Student: The target is an aminopeptidase from Gammaproteobacteria, possibly just one domain of it, and the binder is a 74-residue minibinder.

Target sequence: MKSPAKARKDKEKVIDEVWTDERIKEFLGTITPSQAGTKFPGDHDFYVLLRAYQAMRLEDFEKFLGYFKDDGGNLEARNGRDQTLKSFIRSHRKSQPFIDALDSAIAN

Starting design: MTREELIEKLTEEMYEVAKEFKAEGINLAEPVKMLLTSEMVNEFLPQDAEPNEKLWREMERIVDKIVERVLAEQ

How does this design sit on the target?

Tutor: Every structure and binding outcome here is a prediction from a modelled complex, not a measurement. The binder engages mainly through its second helix, the following loop and the start of its third helix. On helix 2, P31, M34 and L35 cover a largely hydrophobic target patch that includes I31, P33, F40 and Y47, while N42, L45 and P46 gather around target H92. In the loop, D48 and E50 form salt bridges with target R93 and K94. On helix 3, E53 pairs with target R23 and R51, and W56 rests against target R51 and Q54.

Student: Is it true, as my colleague thinks, that the binder's V41T variant binds more poorly than the starting design?

Tutor: Yes, it is predicted to bind more poorly. Valine and threonine both lie against target Q54 from helix 2, and binder S38 even gains a hydrogen bond to that glutamine. Trading a methyl for a hydroxyl may put a polar group where a nonpolar one fits better. The starting design remains the running best.

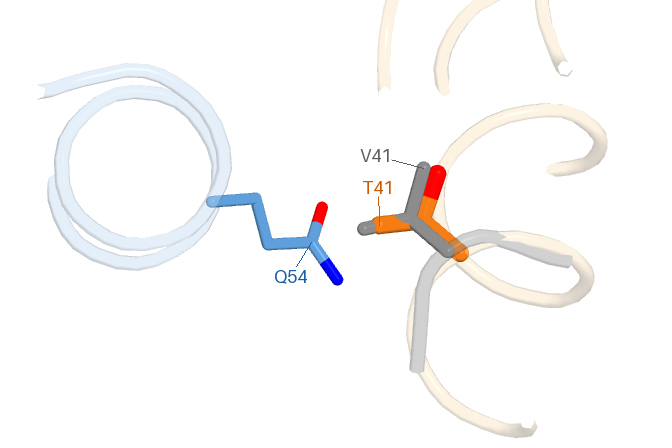
Binder replacement V41T beside target Q54, with the old side chain gray, the new one orange and target residues blue. Each close-up shows one of several predicted models, with close polar atoms joined by dashes; the text counts only contacts that most of the models share.

Student: Would the R57E variant bind less well than the running best?

Tutor: Yes, less well in the model. Binder R57, on helix 3, is close to the positively charged target R23 and R51, so reversing its charge sounds attractive. But the glutamate finds no lasting partner on the target. The contacts do not explain the loss.

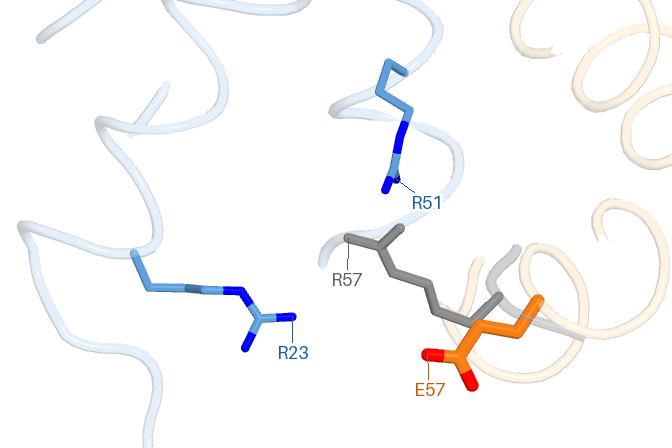
Binder replacement R57E with target R23 and R51.

Student: Suppose someone swapped in E53R. Would that be an upgrade?

Tutor: No, a large predicted downgrade. Binder E53 forms salt bridges with target R23 and R51, lies against W19 and A55, and hydrogen-bonds to A55 backbone to backbone. With arginine, the model cannot place the binder reliably. A positive charge probably repels the arginines that glutamate attracts.

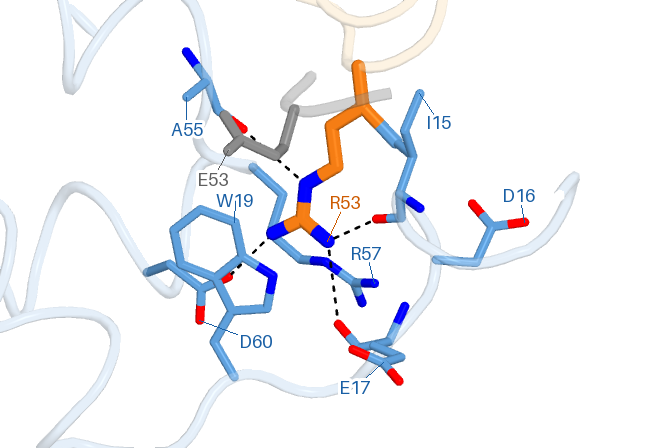
Binder replacement E53R, with target residues including D16, E17, W19 and A55.

Student: Does E53D strengthen binding?

Tutor: No, predicted binding gets weaker. Aspartate keeps the salt bridge to target R23, the W19 contact and the backbone bond, but loses the R51 bridge and the packing against A55. Binder S38 gains a hydrogen bond to target Q54, without making up the difference. Being one carbon shorter, aspartate apparently has the charge for this site but lacks the reach.

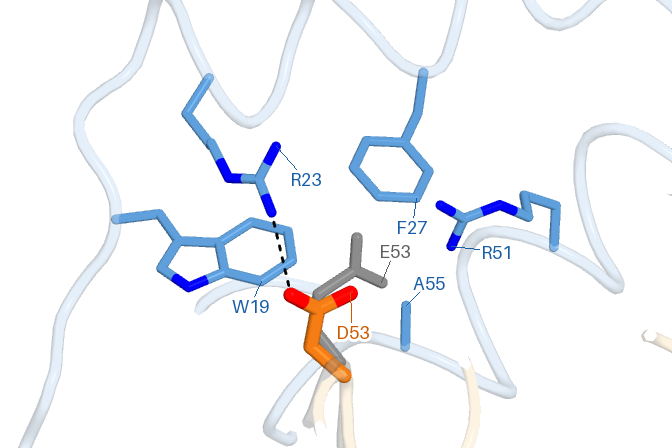
Binder replacement E53D among target W19, R23, F27, R51 and A55.

Student: How would you characterise the impact of K54I on the bound state?

Tutor: The modelled bound state is greatly destabilised. Binder K54, on helix 3, only grazes target I15, yet the isoleucine variant has no dependable binding arrangement. So light a contact cannot account for that. A side chain branched next to the backbone might disturb the helix beside E53, but that is a guess.

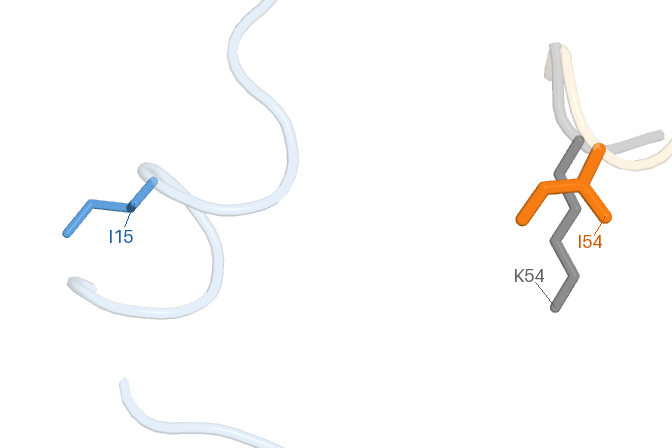
Binder replacement K54I near target I15.

Student: Is I26V bad news for binding?

Tutor: No, the prediction is neither good nor bad. Binder I26 sits in a loop and just brushes target F40, and the smaller valine makes no persistent contact. That touch seems to contribute little, and the running best keeps isoleucine.

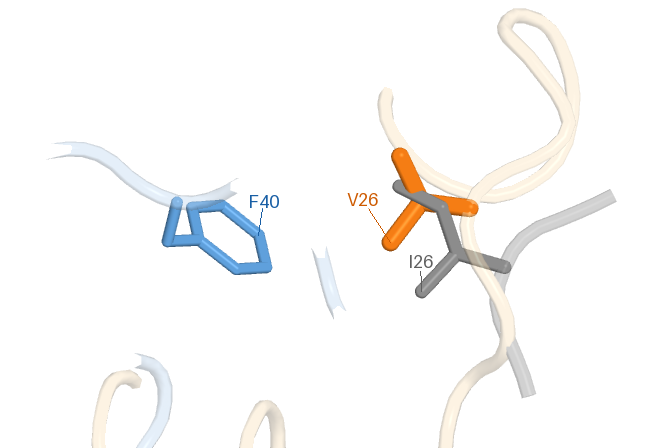
Binder replacement I26V near target F40.

Student: My colleague thinks the P31L variant binds more poorly than the running best. Is that true?

Tutor: Yes, far more poorly, by the prediction. Binder P31, early in helix 2, nestles against target I31 and A36. With leucine, no trustworthy complex emerges. Proline is compact and restricts the backbone, so leucine may crowd the target or change how the helix begins.

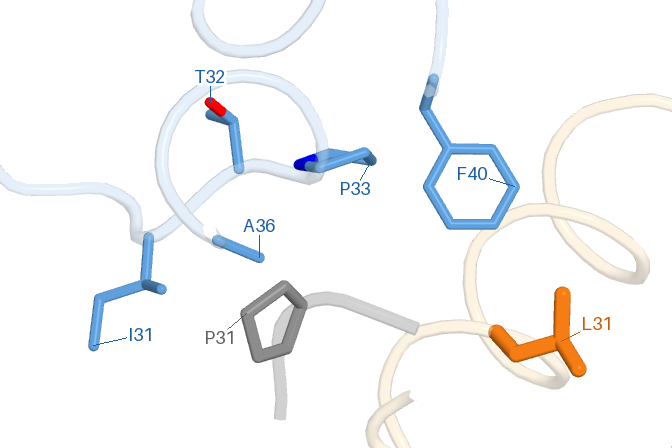
Binder replacement P31L, overlaid on the earlier design's pose, with target I31, T32, P33, A36 and F40.

Student: Would the N42S variant bind less well than the running best?

Tutor: Yes, it is expected to bind less well. From helix 2, binder N42 touches target F88 and hydrogen-bonds to H92. Serine gives up both and bonds to target Q54 instead. In this design, that seems a poor exchange for the link to H92.

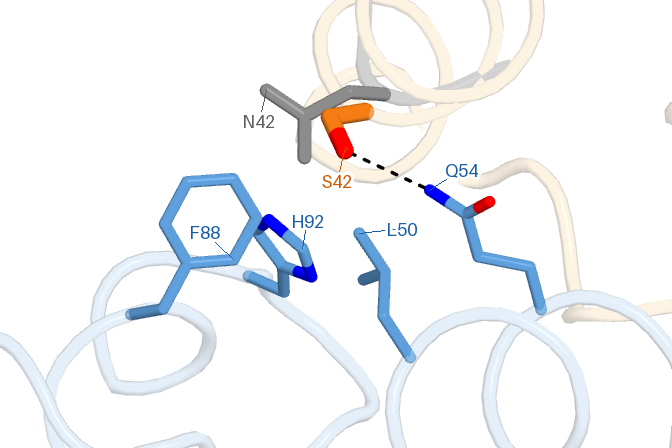
Binder replacement N42S with target L50, Q54, F88 and H92.

Student: Suppose we put in P31I. Is that an upgrade?

Tutor: No, a large computed downgrade. As with leucine, the proline's fit against target I31 and A36 gives way to an uncertain placement of the binder. Both replacements are hydrophobic, which suggests that proline's shape or backbone constraint matters more than greasiness alone.

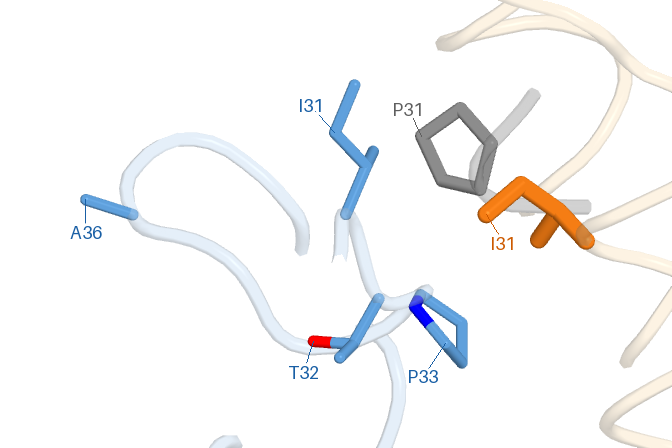
Binder replacement P31I with target I31, T32, P33 and A36.

Student: Does N42M strengthen binding?

Tutor: No, it weakens in the model. Methionine keeps the contact with target F88 and adds packing against Q54 and H92, while binder S38 gains a hydrogen bond to Q54. But asparagine's hydrogen bond to H92 is gone. Extra packing apparently does not replace that polar link here.

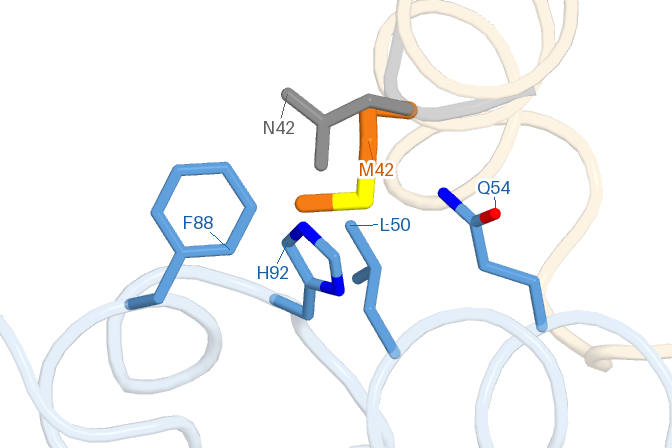
Binder replacement N42M with target L50, Q54, F88 and H92.

Student: What is the impact of M34I on the bound state?

Tutor: The bound state is predicted to be strongly destabilised. Binder M34 extends from helix 2 to target P33, Y47 and R51, whereas the isoleucine variant settles into no convincing position. Isoleucine is shorter and carries its bulk near the backbone, so it may be unable to fill the same space.

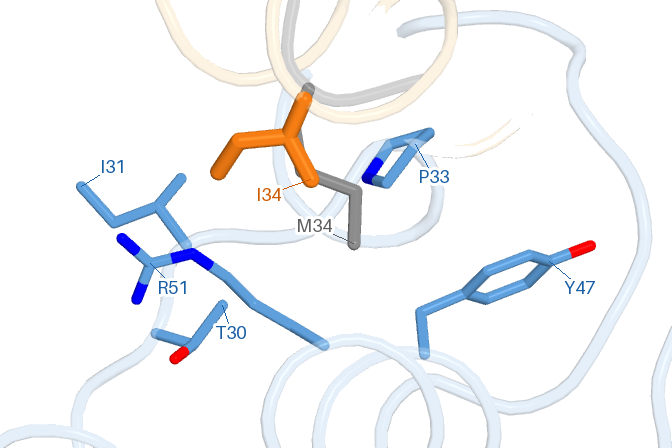
Binder replacement M34I with target T30, I31, P33, Y47 and R51.

Student: Is N42H bad news for binding?

Tutor: No, the prediction is good news. Histidine keeps asparagine's contact with target F88 and its hydrogen bond to H92, and also packs against H92. Its polar ring seems to combine the packing that methionine offers with the bond that methionine lacks. N42H is carried forward in the new running best.

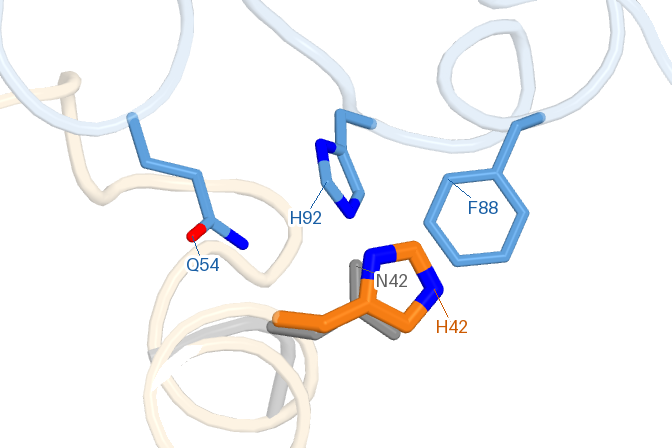
Binder replacement N42H with target Q54, F88 and H92.

Student: Is my colleague correct that adding P46L makes the running best bind more poorly?

Tutor: No, it is predicted to bind more strongly. In the running best, binder P46, at the end of helix 2, only skims target R93. Leucine lies against target S91 and H92, and binder L45 gains a backbone hydrogen bond with R93. Leucine's reach and freer backbone plausibly fit this target loop better. That is despite binder H42 losing its packing on H92 and binder R57 approaching the like-charged target R23. The running best now carries N42H and P46L.

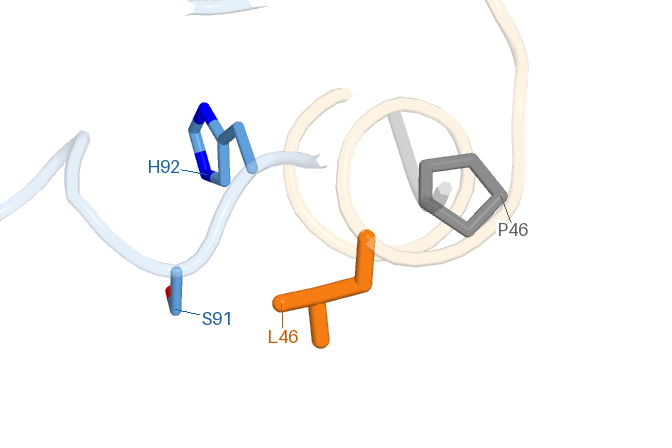
Binder replacement P46L beside target S91 and H92.

Student: Would the N52F variant bind less well than the running best?

Tutor: Yes, much less well in the model. Binder N52, in the loop before helix 3, makes a backbone hydrogen bond with target Q54, and phenylalanine keeps it, so the contacts leave the drop unexplained. Asparagine often caps the start of a helix, and losing such a cap might unsettle the neighbouring E53.

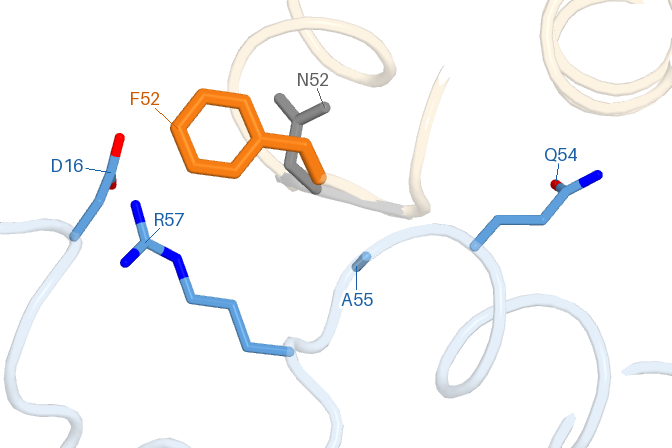
Binder replacement N52F with target D16, Q54, A55 and R57.

Student: Suppose someone swapped in M34F. Would that be an upgrade?

Tutor: Yes, a predicted upgrade. In the running best, binder M34 touches target Y47 and R51, and phenylalanine reaches P33 as well. Binder P31 shifts from target A36 to F40, and binder R57 moves away from target R23. Like methionine and unlike isoleucine, phenylalanine is unbranched at its first side-chain carbon, and its ring probably fills the patch more fully. M34F joins the running best.

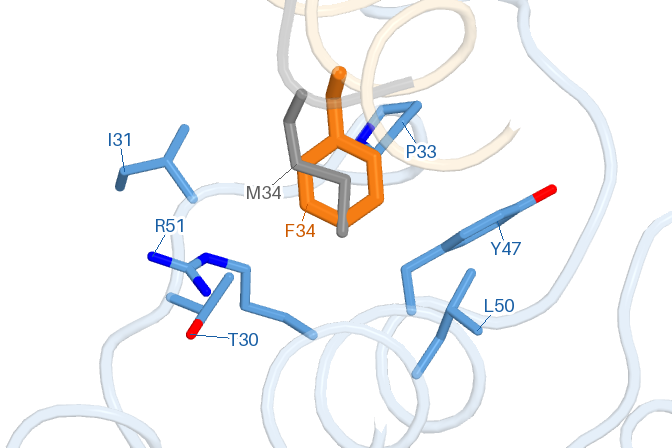
Binder replacement M34F with target T30, I31, P33, Y47, L50 and R51.

Student: Does E53V strengthen binding?

Tutor: No, computed binding gets much weaker. Valine keeps the contact with target W19 and the backbone bond to A55, but loses the packing on A55 and the R51 salt bridge that glutamate makes in the running best. Other contacts shift too: binder F34 gains target T32, for example, while binder P31 and L35 lose target F40 and Y47, respectively. Together with arginine and aspartate, this points to a need for both negative charge and length.

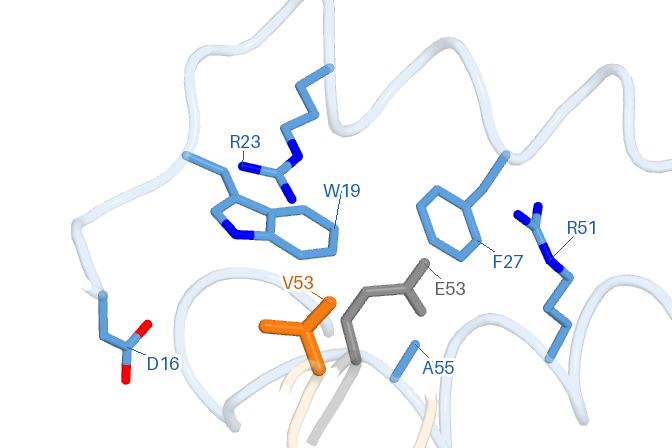
Binder replacement E53V with target D16, W19, R23, F27, R51 and A55.

Student: How would you characterise the impact of H42S on the bound state?

Tutor: The modelled bound state is about as stable as before. Serine again trades the contact with target F88 and the hydrogen bond to H92 for a bond to Q54. That exchange is costly in the starting design but not here. Perhaps binder L46 now secures the H92 loop, though F34 also differs, so the cause is uncertain. The running best keeps histidine.

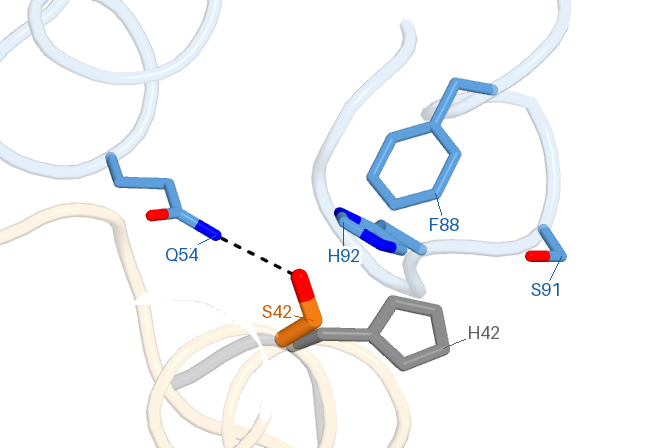
Binder replacement H42S with target Q54, F88, S91 and H92.

Student: Which design is best overall?

Tutor: The one carrying M34F, N42H and P46L. It is predicted to bind far better than the starting design, with a confidently modelled interface.

Final design: MTREELIEKLTEEMYEVAKEFKAEGINLAEPVKFLLTSEMVHEFLLQDAEPNEKLWREMERIVDKIVERVLAEQ

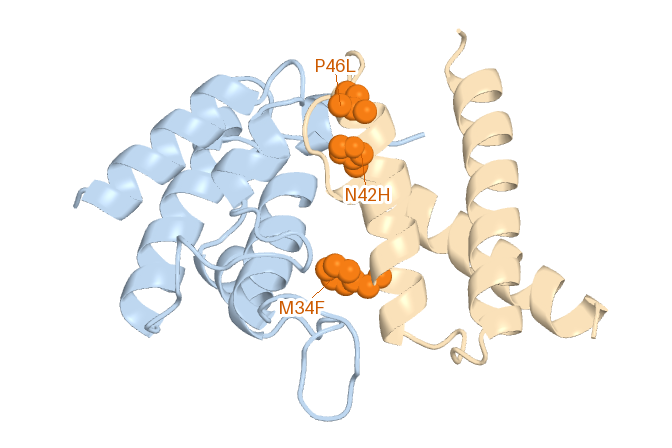
The whole final complex, with the target pale blue, the binder pale orange and the side chains that differ from the start as orange spheres.

Student: So what does this target want from a binder?

Tutor: The predictions favor glutamate at binder position 53, with the charge and length to reach target R51. At the hydrophobic patch, they favor proline at binder 31 and phenylalanine at 34, against target P33, Y47 and R51. At the target's H92 loop, they favor leucine at binder 46 and histidine at 42, although serine does about as well there once L46 and F34 are present. Binder L35, L45, D48, E50, P51 and W56 also carry the modelled interface, but no trial tests them.

The predictions argue against a shorter, neutral or positive side chain at binder 53, leucine or isoleucine at 31, isoleucine at 34, threonine at 41 and methionine at 42. They also favor keeping binder N52, K54 and R57, where the replacements tried lose ground for reasons the contacts do not reveal.